# Substitutions in a nanobody against a Planctomycetota carrier domain-containing protein

Target, a carrier domain-containing protein from Planctomycetota: MVRAFLRSPIEGEPLSISRTQVIDAIREIIRTDLKFSGIELGEELELVGGGLSLDSLDLLMLVTGIEKRFGHKISTKLLNRETMGSIGSFADFAHRELEALKS

Starting nanobody, numbered sequentially along the chain: QVQLVESGGGLVQAGGSLRLSCAASRSGVFFESMGWYRQAPGKQRELVADISRDGSTNYADSVKGRFTIARDNAKNTAYLQMNSLKPEDTAVYYCNAIQSLFFPIELWGQGTQVTVSS

Predicted complex (target, then binder):
């Protein structure tokens, strides 16, 4: 009875989203939604160039997949070659954006 | 992952004509520009022609008046009409396209051989 009330109302801040959770989500989208298999999805792997060679539609699916999983929109104005350069750089960017929106 | 697929290459006599096509493998993509580059053995890849979405064209000096580029935006397809072909036009011809949804992304086809015999 009181347990549910104490757990729910006393948590004043939402749980933070870890960088690892964002990286894991990015990797899952790449494997399952973009259908890459048999590739090591290291953080240094380029999304566009000689790495995964994603096109604009693939990048849109990646961005919208992250937005859906974490419930926040990412401004397209902040998406560029630096923020979407690699798995790691996109993870850093997305993690920063998701944490900022919770504030 | 969109692929660019070239077709229409082959062997042709000097003075002849060929028409190259380049089609996107996926619908729903949008290209700001499409074009053709070529590379002869031992040479650097060079621009042949490109065409923007609004129909603006650009040609290498060596092909002006002989080659015509066109595009069909509904089919995401580019065409290169090559007339008055010369042995110097012998090369692998590569389709190129630029997507600009978030930032420019350059795509390349695998190439099609054009051989012009004398």
């Amino acid at each position: 009875m009181v347990r549910a009330f104490l757990r729910s109302p006393i948590e004043g801040e939402p749980l933070s989203i870890s960088r690892t959770q964002v990286i894991d989500a990015i990797r899952e989208i790449i494997r399952t939604d973009l259908k890459f298999s048999g590739i090591e999805l290291g953080e240094e792997l380029e999304l566009v160039g000689g790495g995964l060679s994603l096109d604009s539609l693939d990048l849109l699916m990646l961005v919208t997949g992250i937005e859906k999983r974490f419930g926040h929109k990412i401004s397209t104005k902040l998406l560029n070659r630096e923020t979407m350069g690699s798995i790691g750089s996109f993870a850093d960017f997305a993690h920063r954006e998701l944490e900022a929106l919770k504030s | 992952q969109v692929q660019l697929v070239e077709s229409g290459g082959g062997l042709v006599q000097a003075g002849g004509s060929l028409r190259l096509s380049c089609a996107a493998s996926r619908s729903g993509v949008f290209f700001e520009s499409m074009g053709w580059y070529r590379q002869a053995p031992g040479k650097q890849r060079e621009l042949v022609a490109d065409i923007s979405r609004d129909g603006s064209t650009n040609y290498a000096d060596s092909v002006k008046g002989r080659f015509t580029i066109a595009r069909d935006n509904a089919k995401n397809t580019a065409y290169l009409q090559m007339n008055s072909l010369k042995p110097e036009d012998t090369a692998v011809y590569y389709c190129n396209a630029i997507q600009s949804l978030f930032f420019p992304i350059e795509l390349w086809g695998q190439g099609t051989q054009v051989t012009v015999s004398s």

All structures and binding effects here are computed, not measured.

## Phe103 to Glu

Basically, Phe103 to Glu pushes predicted binding sharply downward. This CDR3 ring rests against the target's Val48, Leu59, Asn80, Arg81 and Met84, while the variant has no reliable placement. A carboxylate probably suits that partly greasy patch poorly, even with an arginine nearby.

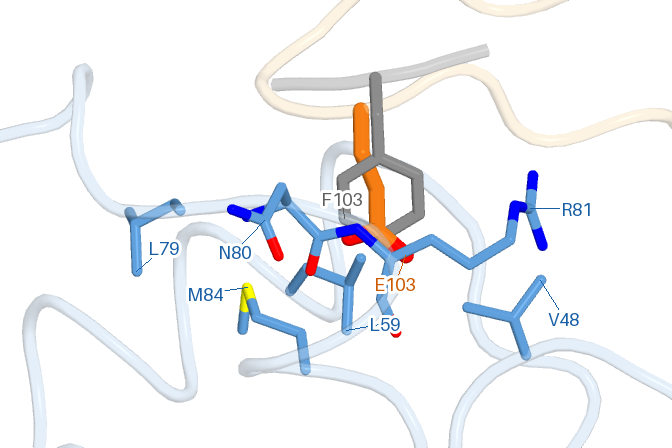
Phe103 to Glu overlaid on the earlier pose near target Val48, Leu59 and Met84, with the old side chain gray, the new orange and target residues blue. Throughout, dashed lines are the polar contacts of just the one model drawn; only those that persist from model to model count as bonds in the text.

## Leu101 to Phe

For Leu101 to Phe in CDR3, the computed call is unfavorable. Leucine touches the target's Ser56 and Leu60, but with phenylalanine the binding arrangement becomes uncertain. A rigid ring may fit awkwardly here.

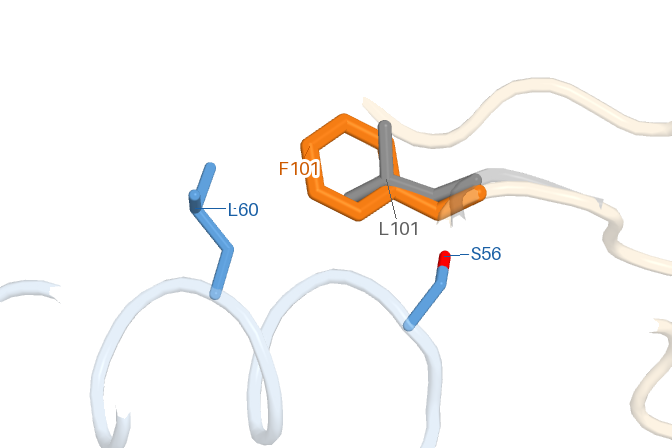
Leu101 to Phe beside target Ser56 and Leu60.

## Val29 to Thr

Here's what Val29 to Thr does: it raises predicted affinity, and becomes the baseline. Neither residue at this CDR1 position touches the target consistently, so contacts don't explain the gain.

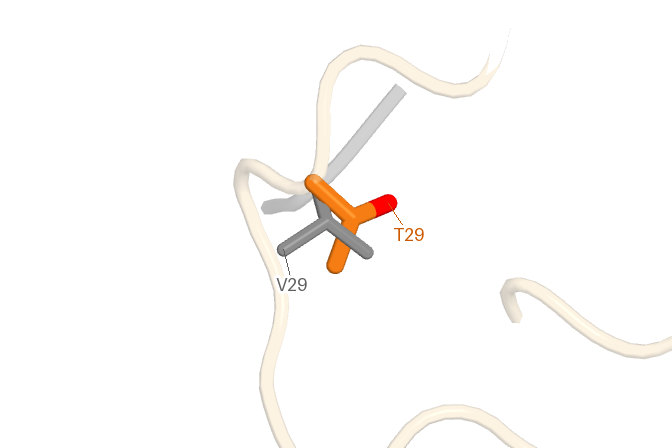
Val29 to Thr, with no target residue close enough to draw.

## Phe30 to Gly, Leu101 to Val, Ile105 to Ser

Looking at Phe30 to Gly, Leu101 to Val and Ile105 to Ser together, the modelled verdict is strongly unfavorable. Gly30 gives up CDR1 packing against the target's Ser56 and Leu57. In CDR3, Ser105 trades the target's Val48 and Asp55 for a graze of Arg81.

Val101 adds target Leu59 and Thr29 now hydrogen-bonds to target Ser56, but the lost hydrophobic bulk probably matters more.

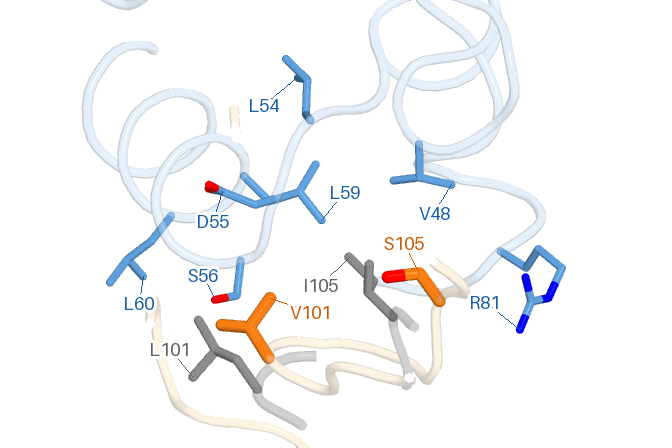
Leu101 to Val and Ile105 to Ser near target Val48, Asp55, Ser56 and Leu60.

## Phe103 to Gln

Consider Phe103 to Gln, which is expected to worsen binding greatly. No dependable complex emerges. Glutamine is neutral, so charge alone is unlikely to explain the glutamate result. Both remove the ring that covers the target's Val48, Leu59 and Met84.

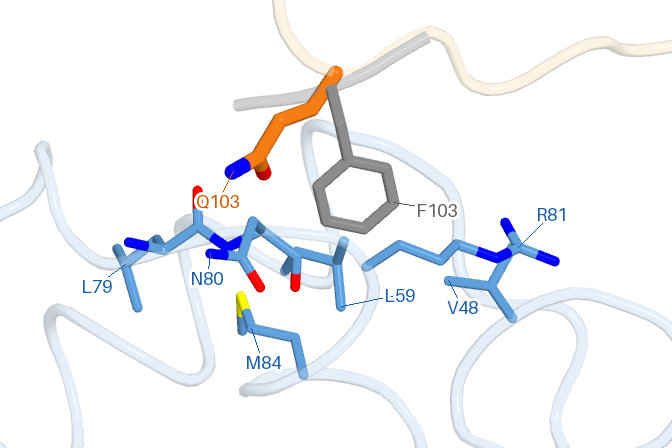
Phe103 to Gln overlaid on the earlier pose near target Val48, Leu59 and Met84.

## Gln99 to Glu

Gln99 to Glu in CDR3 pushes predicted binding upward and joins the baseline. The similarly shaped glutamate keeps hydrogen bonds to the side chain and backbone of target Ser56, and may accept them more strongly. That is tentative, since its charge sits near target Asp55 and the binder's Arg26 loses its salt bridge to target Asp58.

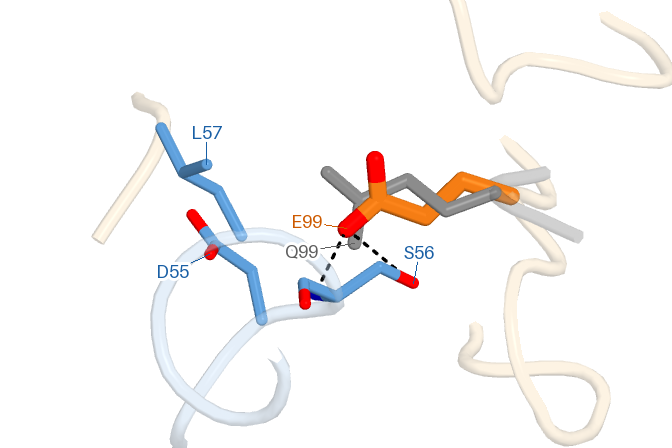
Gln99 to Glu beside target Asp55, Ser56 and Leu57.

## Arg26 to Leu, Phe30 to Tyr, Ile105 to Phe

Evaluated together, Arg26 to Leu, Phe30 to Tyr and Ile105 to Phe get a strongly unfavorable computed call. The nanobody has no settled position. Leucine cannot replace the CDR1 arginine's salt bridge to target Asp55, and the other substitutions enlarge residues already touching the target. Any could contribute.

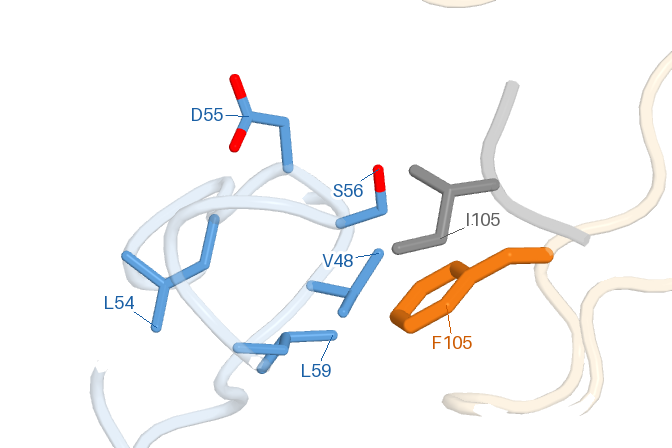
Ile105 to Phe near target Val48, Asp55 and Leu59.

## Phe102 to Trp

Phe102 to Trp in CDR3 lowers predicted affinity, so phenylalanine stays. The larger ring keeps the target's Leu59, Leu60, Val63, Thr76 and Leu79 and adds Met84.

Elsewhere, Ile105 gains target Ser56 and Leu59, but Phe30 loses target Ser56 and Leu57, and Phe103 loses target Val48. In this background, the extra bulk may unsettle other contacts.

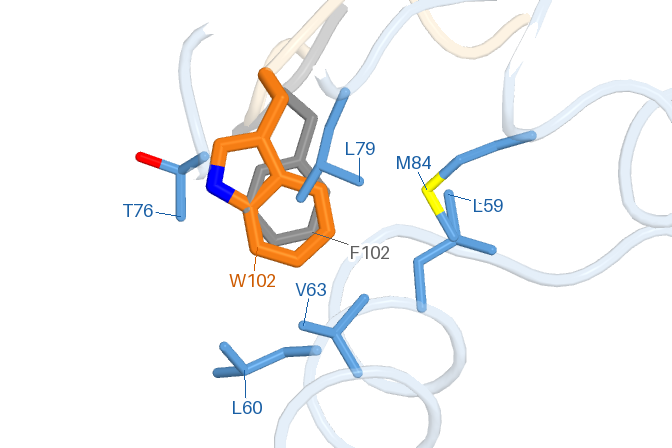
Phe102 to Trp among target Leu59, Leu60, Val63, Leu79 and Met84.

## Glu99 to Trp

Looking at Glu99 to Trp, the modelled verdict is strongly unfavorable, with no trustworthy docking. The bulky indole probably cannot reproduce the hydrogen bonds that glutamate and glutamine make to target Ser56.

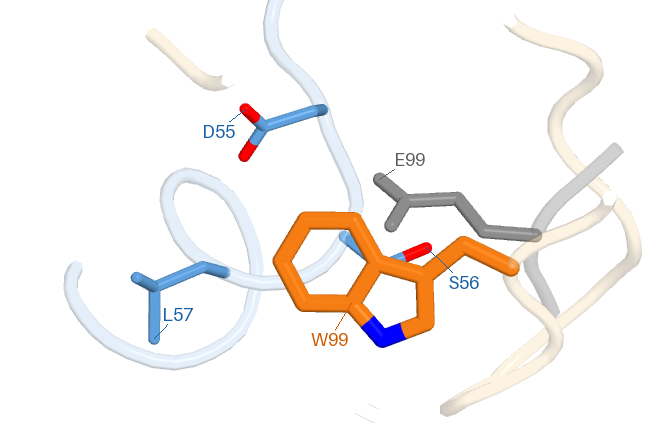
Glu99 to Trp beside target Asp55, Ser56 and Leu57.

## Arg26 to Glu, Phe103 to Tyr, Pro104 to His

Consider Arg26 to Glu, Phe103 to Tyr and Pro104 to His, together expected to weaken binding greatly. The complex is poorly defined. Reversing the charge that pairs with target Asp55 is a plausible cause. However, Tyr103 also adds polarity, and His104 replaces a rigid CDR3 proline whose backbone hydrogen-bonds to target Arg81.

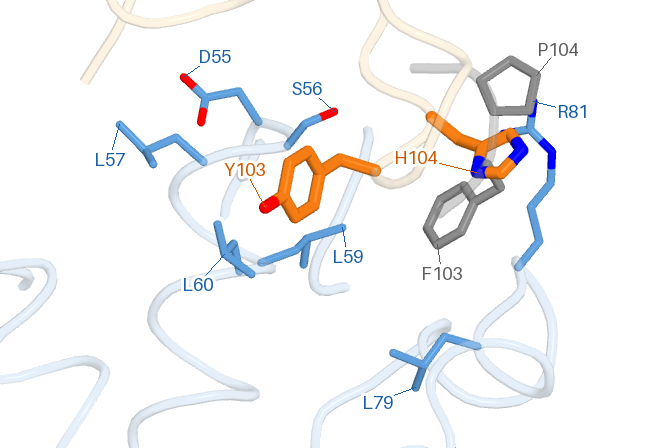
Phe103 to Tyr and Pro104 to His overlaid on the earlier pose near target Leu59, Leu79 and Arg81.

## Ile105 to His

Basically, Ile105 to His sends predicted binding far downward and leaves the docking uncertain. Isoleucine lies against the target's Val48 and Asp55. A flat, polar imidazole is probably a poor replacement for its branched hydrocarbon.

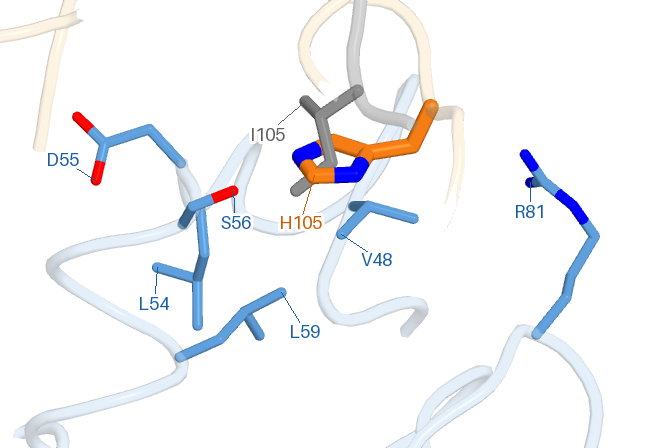
Ile105 to His near target Val48, Leu54 and Asp55.

## Phe102 to Tyr, Pro104 to Trp, Ile105 to His

For Phe102 to Tyr, Pro104 to Trp and Ile105 to His, the computed call is strongly unfavorable. No convincing arrangement appears. His105 does the same alone, so this says little about a hydroxyl among the target's leucines or a bulky residue near its Arg81.

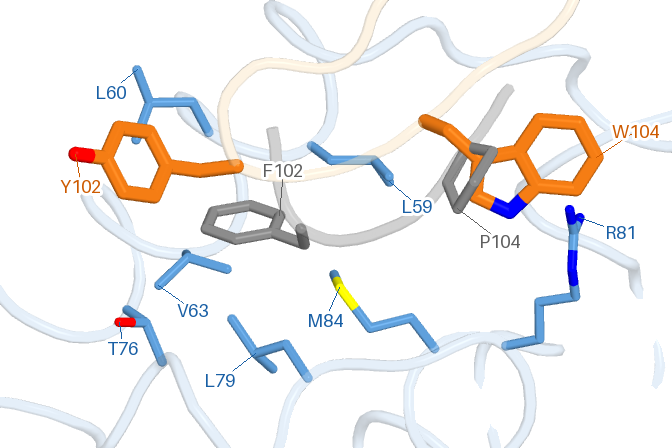
Phe102 to Tyr and Pro104 to Trp overlaid on the earlier pose near target Leu60, Leu79 and Arg81.

## Thr29 to Leu, Phe102 to Trp, Pro104 to Glu

Here's what Thr29 to Leu, Phe102 to Trp and Pro104 to Glu do: they raise predicted affinity, and all enter the baseline. Unlike threonine, Leu29 rests on the target's Asp55, Ser56 and Leu57, while Phe30 withdraws. Trp102 again reaches target Met84, and Glu104 keeps the backbone hydrogen bond to target Arg81.

Arg26 also regains target Asp58, Leu101's backbone hydrogen-bonds to target Ser56, and Glu99 no longer crowds the charge of target Asp55. Leu29 may supply the CDR1 packing lost with Trp102 alone, though its share isn't isolated.

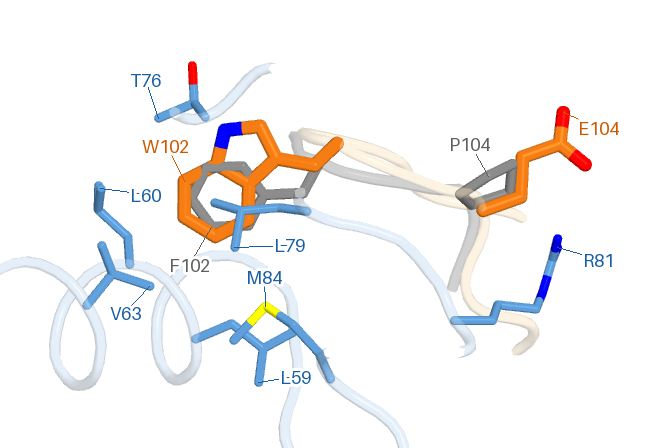
Phe102 to Trp and Pro104 to Glu near target Leu60, Arg81 and Met84.

## Ser100 to Asn, Leu101 to Gln, Phe103 to Tyr

Looking at Ser100 to Asn, Leu101 to Gln and Phe103 to Tyr, all in CDR3, the modelled verdict is unfavorable. Asn100 loses a faint contact with target Ser56, and Gln101 loses the backbone hydrogen bond to it. Tyr103 keeps its packing and adds a hydrogen bond to target Met84's backbone.

Meanwhile, Trp102 slips off target Val63 and Met84, and Ile105 off Asp55, as both pick up target Ser56. The new hydrogen bond apparently cannot offset these shifts.

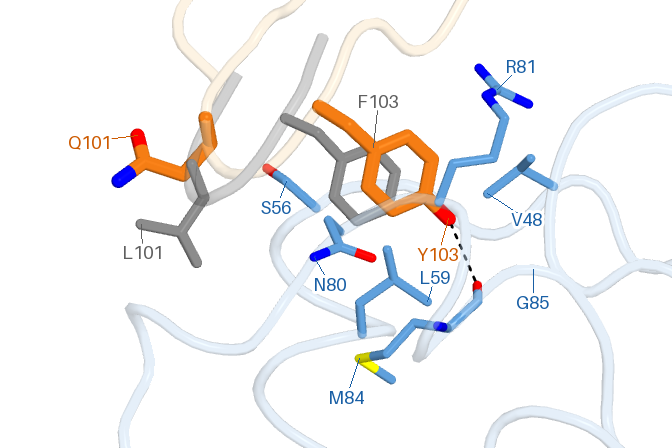
Phe103 to Tyr and Leu101 to Gln near target Ser56, Leu59 and Met84.

## Gly28 to Ile, Glu99 to Tyr, Ile105 to Phe

Consider Gly28 to Ile, Glu99 to Tyr and Ile105 to Phe, jointly expected to worsen binding greatly. The variant finds no reliable placement. Each adds bulk, at the CDR1 glycine skimming target Leu57, beside target Ser56 and against target Val48, respectively. Tyr99 echoes the tryptophan result, but blame can't be assigned.

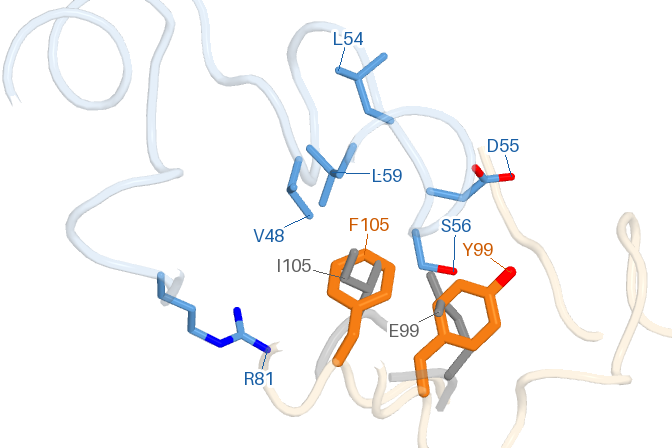
Ile105 to Phe and Glu99 to Tyr near target Val48, Asp55 and Ser56.

## Trp102 to Phe

Trp102 to Phe pushes predicted binding downward, so tryptophan stays. The smaller ring keeps the target's Leu59, Leu60, Thr76 and Leu79 but misses Val63 and Met84. This isolates tryptophan's benefit alongside Leu29 and Glu104, the opposite of its effect without them.

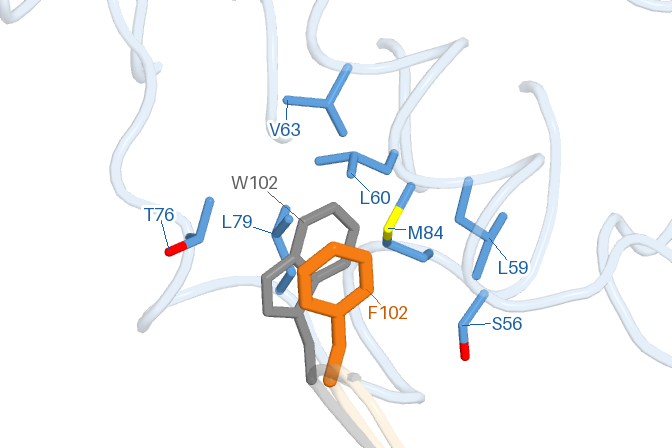
Trp102 to Phe among target Leu59, Leu60, Val63 and Met84.

## Arg26 to Gly

For Arg26 to Gly, the computed call is strongly unfavorable, and the complex becomes uncertain. Glycine removes the salt bridges to the target's Asp55 and Asp58 and the packing against its Leu57. That suggests arginine is an anchor, consistent with the leucine and glutamate combinations.

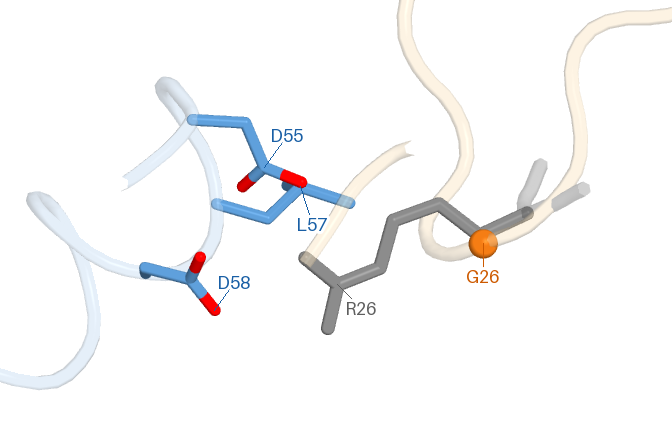
Arg26 to Gly overlaid on the earlier pose beside target Asp55, Leu57 and Asp58.

## The best design and what the target wants

The best design carries Val29 to Leu, Gln99 to Glu, Phe102 to Trp and Pro104 to Glu. It has a confidently modelled interface and is predicted to bind far better than the start.

Its sequence: QVQLVESGGGLVQAGGSLRLSCAASRSGLFFESMGWYRQAPGKQRELVADISRDGSTNYADSVKGRFTIARDNAKNTAYLQMNSLKPEDTAVYYCNAIESLWFEIELWGQGTQVTVSS

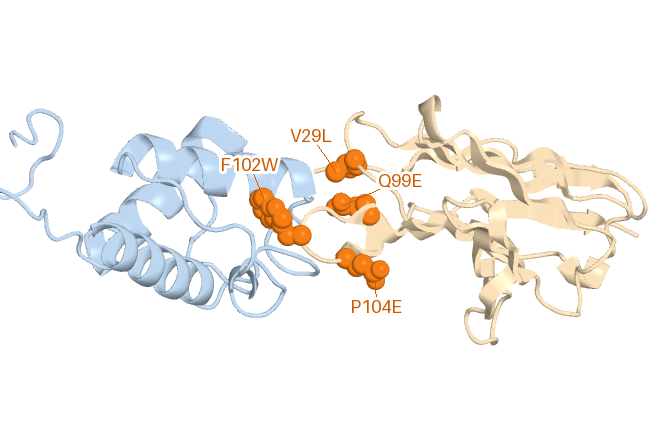
The whole final complex, target pale blue and binder pale orange, with side chains that differ from the start as orange spheres.

On the target's hydrophobic surface, the predictions favor binder Phe103 against Val48, Leu59 and Met84, with Ile105 beside it. They favor an aromatic at binder position 102 against the target's Leu59, Leu60, Val63 and Leu79, with tryptophan preferred in the background containing Leu29 and Glu104.

Along the target's Asp55 to Asp58 stretch, they favor a positive Arg26, a slender hydrogen-bond acceptor at 99, and leucines at 29 and 101. The binder's backbone also contributes hydrogen bonds, from Gln1 to target Asp58, Val2 to Asp55, Leu101 to Ser56 and Glu104 to Arg81.

They disfavor removing Arg26, replacing the ring at 103 with a polar chain, and putting rings at 99, 101 or 105. Added bulk is best judged by what it does to the rest of the interface.